# A minibinder against a DRTGG domain-containing protein

The target is a DRTGG domain-containing protein from the Terrabacteria group, possibly just one domain of it.

Target sequence: MKLHEIIEKYNCRVYTKELLVNKDIHFAFCSDLMSDALIIMNSVKDERILDHAILITGLATQQSIRTAEMLDVNVVLLVRGKIPSDKVVQLALESEIILLATDYTMFNTSGMMYADGIKGIKYDIQW

Starting binder sequence: MNMSPAEKKKLYHRIGKQLRKQILKEVMKKPKTQEMYDILDKILELADLIPDPKELIAKQEEILENLKNN

A model of the two together, with the target as the first chain:
Amino acid sequence: MKLHEIIEKYNCRVYTKELLVNKDIHFAFCSDLMSDALIIMNSVKDERILDHAILITGLATQQSIRTAEMLDVNVVLLVRGKIPSDKVVQLALESEIILLATDYTMFNTSGMMYADGIKGIKYDIQW
Amino acid sequence: MNMSPAEKKKLYHRIGKQLRKQILKEVMKKPKTQEMYDILDKILELADLIPDPKELIAKQEEILENLKNN
């Protein structure tokens, strides 16, 4: 699914417009606990999976940006209508993170993405 | 050699990022206990708690060395 399709279909606001490119997104991970995101997403053996991944969270703080930076995941989608502070947006720009936000909840966002063919990050389970 | 303020800021961001990635790499070598999750939560918090980038780097280096030694 192209990033511009995600932005349109899920009514996303774009906070780092200077970084926006229409890249392919194939994988997603959802969490409000960033240590889980670090451990689970870093468990993938093919680093190219994370090149096509989106981190979905309700955590509109610097921690979400730092987590994405550590994983080399460059797309973060904030859910539940969270508005990132100017400091968080500036950190996202400096870290080359495409920062998006939607009013949809985490479950509704994830459910719509799954229905549209985006896959989860697999943790010790093969499909 | 004198570095511009912009060059210093970019250098400190790179060093801090590299240290956090190394800490994560060491954590991934260990059993995933609550202590390991707490270490990851701590390194994410330190950037909020420590405004001086040199102090932040030093604190992250201490955590990395403790992980390598245990």

All structures and outcomes here are computed predictions, not laboratory measurements.

## Around the target's Leu38 and Ile39

The first trial puts glutamine in place of Met28, in the binder's first helix, and predicted affinity stays about the same. Methionine lies against the target's Ile39, Asn42 and Ser43. Glutamine keeps only Ile39 but adds a hydrogen bond to its backbone, which may offset the lost packing. The starting design remains the parent sequence, the best so far and the one on which the next trial is made.

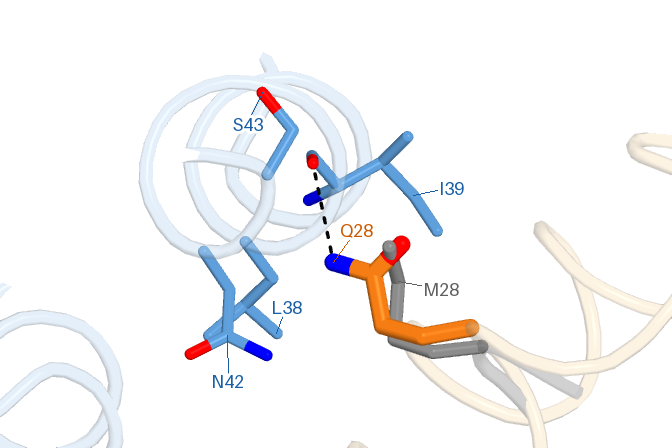
Glutamine (orange) in place of the binder's Met28 (gray), with the target's Leu38, Ile39, Asn42 and Ser43 in blue. Throughout, dashed lines are the polar contacts of just the one model drawn; the discussion ignores those that don't recur across predictions.

With tyrosine in place of Leu24 in the first helix and tryptophan in place of Glu45 in the second, the design is expected to be a far weaker binder. Leu24 sits among the target's Leu38, Asn42 and Met70, whereas Glu45 only grazes the target's Gln63. The variant cannot be placed reliably on the target, so its contacts are unknown. Tyrosine may be too large and polar for the leucine's site, but the two changes cannot be judged separately, and neither is kept.

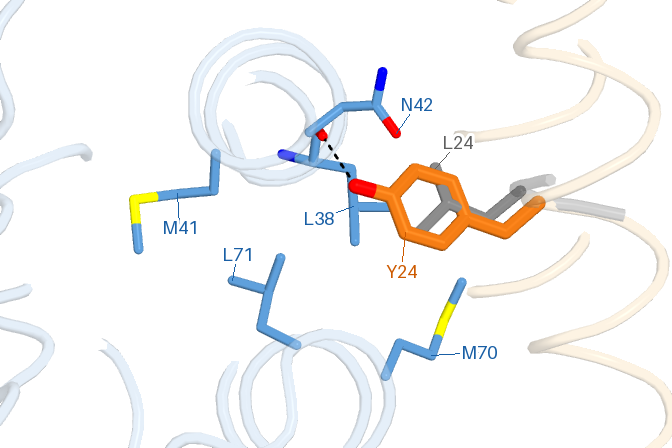
Tyrosine in place of Leu24, with target residues including Leu38, Asn42 and Met70.

Lysine in place of Tyr37 and proline in place of Ala47, both in the second helix, together come out ahead in the prediction. Tyrosine rests on the target's Ser35, Asp36 and Ile39. Lysine keeps Ile39, reaches the target's Trp127 and pairs its positive charge with Asp36. Proline, like alanine, lies against the target's Arg66. Nearby, the binder's Leu44 gains a backbone hydrogen bond to that arginine and contact with the target's Thr67, and the binder's Asp48 forms a salt bridge with Arg66. Either change could be responsible, and both enter the parent sequence.

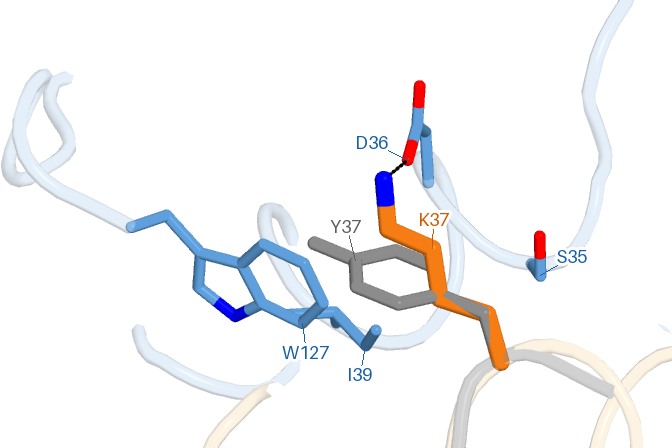
Lysine in place of Tyr37, with the target's Ser35, Asp36, Ile39 and Trp127.

The next trial combines asparagine in place of His13 with valine in place of Leu40, and predicted affinity falls steeply. In the first helix, His13 only brushes the target's Glu69, and asparagine makes no lasting contact. In the second, Leu40 covers the target's Ser35, Leu38 and Ile39, but the shorter valine misses Leu38. The binder's Leu44 also loses its backbone hydrogen bond. Poorer hydrophobic packing is a plausible cause, though the change at position 13 may contribute. Both are dropped.

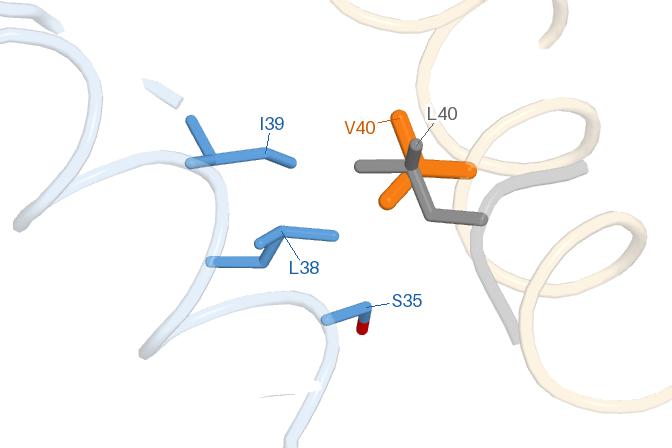
Valine in place of Leu40, with the target's Ser35, Leu38 and Ile39.

For isoleucine in place of Lys32, in the loop between the first two helices, the predicted effect is positive. In the parent sequence, lysine touches only the target's Trp127, while isoleucine also reaches the target's Ile39. A branched hydrocarbon probably suits these nonpolar neighbours better than a flexible, charged side chain. The binder's Asp41 loses its hydrogen bond to the target's Ser35 in this model, but Ile32 is carried forward.

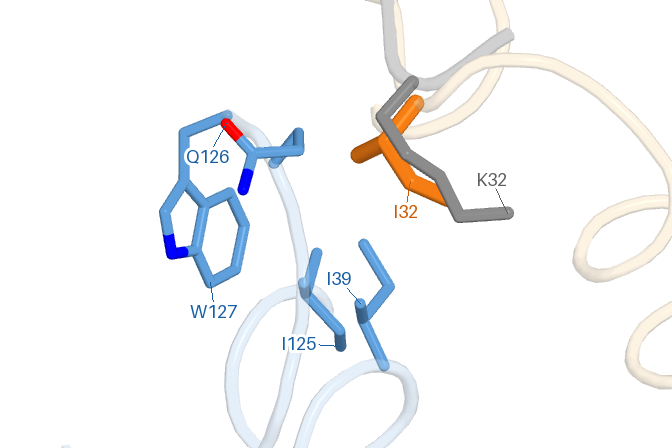
Isoleucine in place of Lys32, with the target's Ile39, Ile125, Gln126 and Trp127.

## The first helix and the target's Glu69 and Asp72

Threonine in place of Lys17 is expected to give a stronger binder. Lysine lies against the target's Glu69 without forming a salt bridge, whereas threonine keeps the contact and adds a hydrogen bond. Further along the first helix, the binder's Lys9 pairs with the target's Glu94, while the binder's Ile32 and Lys37 part from the target's Trp127. The benefit could come from the new bonds or simply from removing a long, mobile side chain. Thr17 joins the parent sequence.

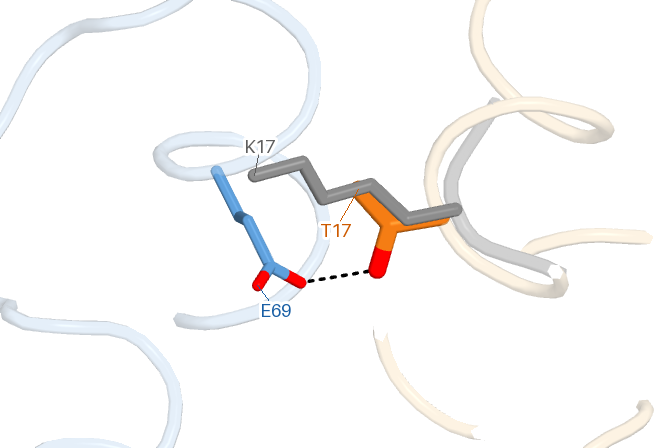
Threonine in place of Lys17, with the target's Glu69.

One helical turn along, tryptophan in place of Lys21 comes out far behind in the prediction. This lysine does two jobs, lying against the target's Met70 and forming a salt bridge with the target's Asp72. Tryptophan has no charge to offer and only skims the target's Asn42 and Met70. A new hydrogen bond from the binder's Lys25 to Asn42 apparently cannot compensate, and Lys21 stays.

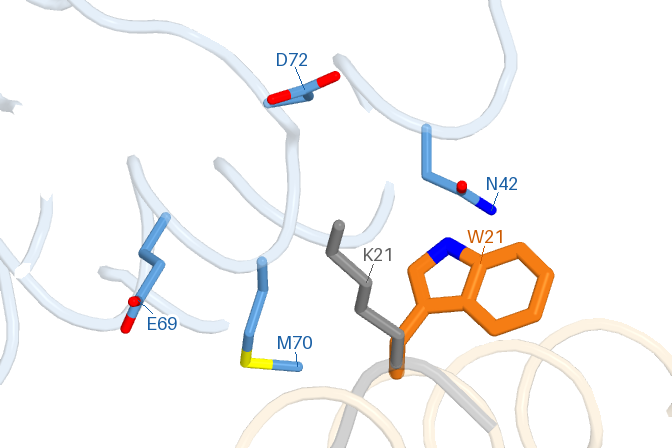
Tryptophan in place of Lys21, with the target's Asn42, Glu69, Met70 and Asp72.

## The hydrophobic centre and its polar border

When phenylalanine stands in place of Leu40 and histidine in place of Asp48, the predicted effect is strongly negative. In the parent sequence, Leu40 meets the target's Leu38 and Ile39, and Asp48 pairs with the target's Arg66. No dependable arrangement of the complex emerges for the variant. A rigid ring may crowd the leucine's site, and histidine lacks the negative charge that suits arginine, but their shares in the loss are unknown. Neither is adopted.

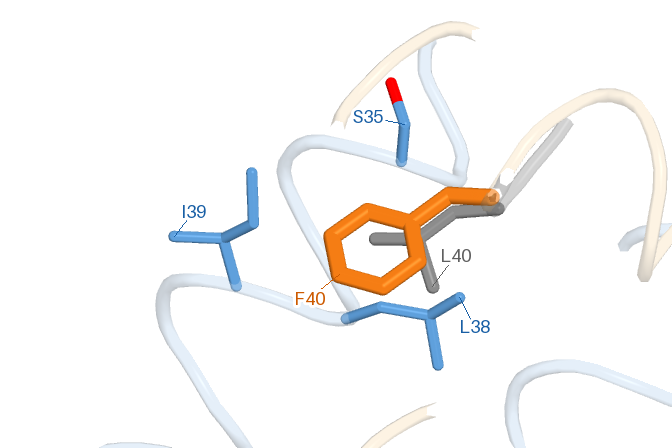
Phenylalanine in place of Leu40, with the target's Ser35, Leu38 and Ile39.

With phenylalanine in place of Leu44 as the only change, predicted affinity falls sharply. From the second helix, leucine nestles among the target's Met34, Leu38, Gln63, Arg66 and Thr67. The variant's position on the target is too uncertain to yield contacts. Since both side chains are hydrophobic, the likely difficulty is fitting a broad, flat ring into a space that suits a smaller, branched group. Leucine is retained.

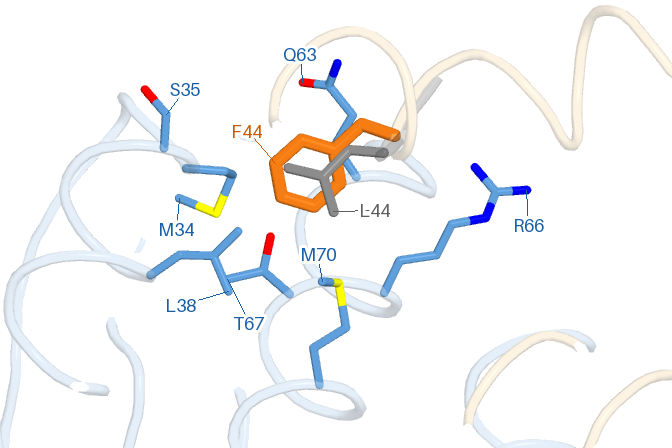
Phenylalanine in place of Leu44, with target residues including Met34, Leu38, Gln63, Arg66 and Thr67.

A design with leucine in place of Lys21 and glutamine in place of Asp48 is expected to be a much weaker binder. Leucine preserves the contact with the target's Met70 but cannot pair with the target's Asp72. Glutamine gives up the salt bridge to the target's Arg66 and rests on the target's Gln62. Losing charge pairs on both helices probably explains the result, though the trial does not say which matters more. The parent sequence is unchanged.

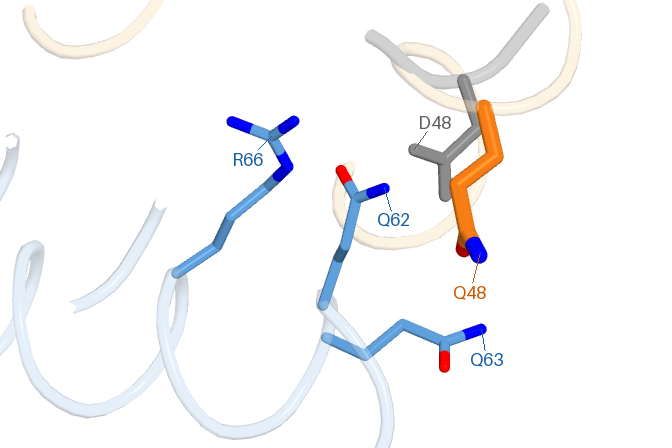
Glutamine in place of Asp48, with the target's Gln62, Gln63 and Arg66.

Glutamine in place of Asp41, in the second helix, comes out about level in the prediction. Aspartate, again hydrogen-bonded to the target's Ser35 in the current parent sequence, gives way to a longer, neutral side chain that bonds to the target's Gln63. One polar contact seems to substitute for the other, and Asp41 remains.

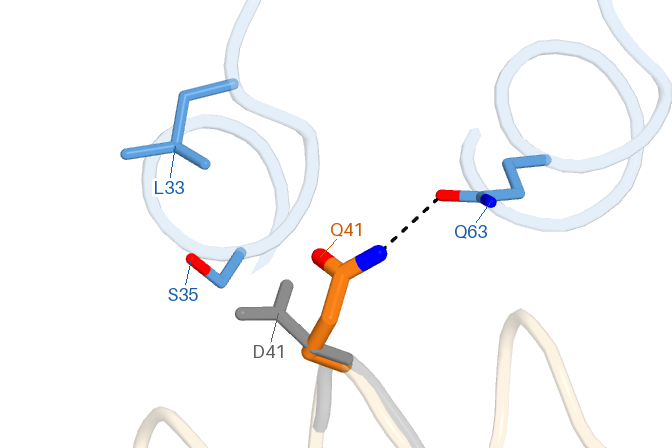
Glutamine in place of Asp41, with the target's Leu33, Ser35 and Gln63.

## Along the first helix

Glutamate in place of Ala6, together with leucine in place of Thr17, has essentially no predicted effect. Position 6 makes no lasting target contact with either side chain. Leucine loses threonine's hydrogen bond but lies against the target's Glu69 and Met70. That bond therefore appears replaceable, perhaps by extra nonpolar contact. Neither change is carried forward.

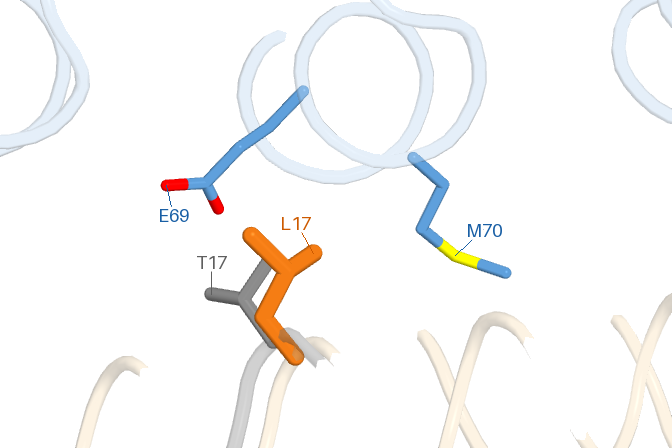
Leucine in place of Thr17, with the target's Glu69 and Met70.

With alanine in place of Lys25, predicted affinity holds roughly steady. Neither residue engages the target consistently, so trimming this side chain probably removes little that matters at the interface. The parent sequence keeps its lysine.

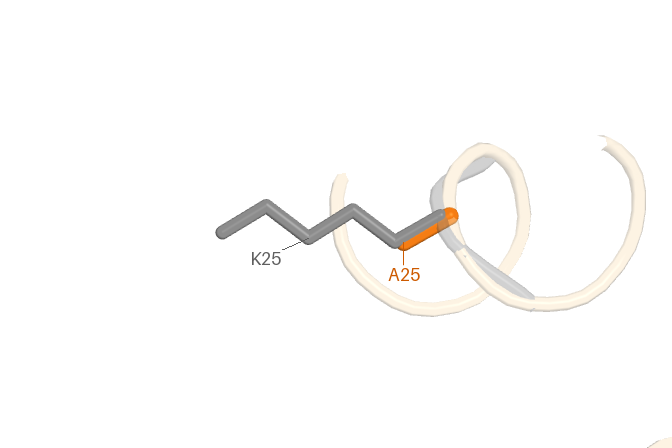
Alanine in place of Lys25, with no target residue near enough to be drawn.

## Around the target's Arg66

Alanine in place of Pro47 restores the starting residue and comes out behind in the prediction. Both residues touch the target's Arg66, but with alanine the binder's Leu44 loses its backbone hydrogen bond to that arginine and its contacts with the target's Leu38 and Thr67. This trial isolates a contribution from proline, which arrived alongside Lys37. Proline often disrupts helices, yet here its ring may set a local backbone shape that suits the target. It stays.

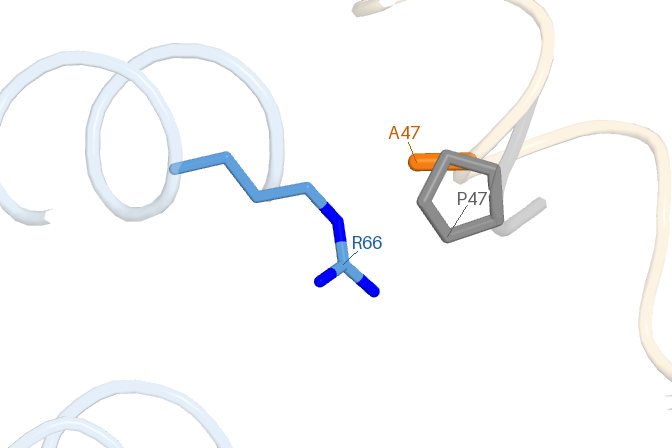
Alanine in place of Pro47, with the target's Arg66.

For glutamate in place of Pro47, the predicted effect is negative. Glutamate keeps the contact with the target's Arg66 and even adds a salt bridge to it, so the contacts do not explain the loss. The result fits the idea that backbone shape matters more than charge at this position, and proline is again retained.

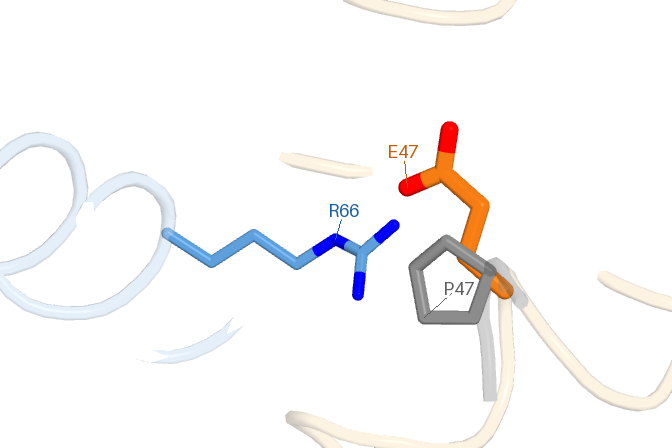
Glutamate in place of Pro47, with the target's Arg66.

Glycine in place of both Arg20 and Met28, in the first helix, is expected to give a weaker binder. Arg20 lies on the target's Met70, although close to the like charge of the target's Arg66. Glycine removes that possible repulsion but hardly reaches Met70, and at position 28 it loses the contact with the target's Ile39. Lost packing and glycine's tendency to loosen helices are both plausible causes, and neither position can be singled out. Both changes are set aside.

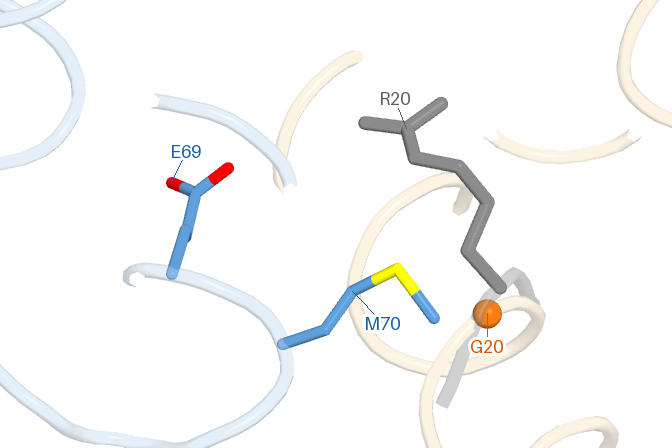
Glycine in place of Arg20, with the target's Glu69 and Met70.

## The whole interface

The best design of the series carries Thr17, Ile32, Lys37 and Pro47. It is expected to be a far stronger binder than the starting design, and its interface is predicted with confidence.

Final binder sequence: MNMSPAEKKKLYHRIGTQLRKQILKEVMKKPITQEMKDILDKILELPDLIPDPKELIAKQEEILENLKNN

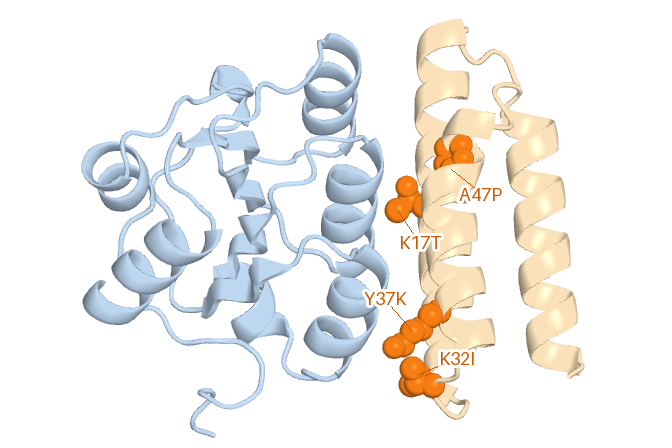
The final complex, with the target in pale blue, the binder in pale orange and side chains that differ from the start as orange spheres.

The predictions favor a core of leucines at binder positions 24, 40 and 44, covering the target's Met34, Leu38, Ile39 and Met70. Around it they favor complementary charges, with the binder's Lys21 facing the target's Asp72 and the binder's Asp48 facing the target's Arg66. They also prefer nonpolar isoleucine to lysine at loop position 32, an uncharged threonine or leucine at 17, and proline to alanine or glutamate at 47. Lys37 belongs to the best design, but its own contribution is untested and its salt bridge is absent from the final model. Binder positions 6, 25 and 41 appear tolerant, and 28 accepts glutamine.

The predictions argue most directly against phenylalanine at binder position 44 and tryptophan at 21. On the less specific evidence of paired changes, they also discourage aromatic rings at 24 and 40, a shorter side chain at 40, glycines in the first helix, and giving up the salt bridges that flank the leucine core.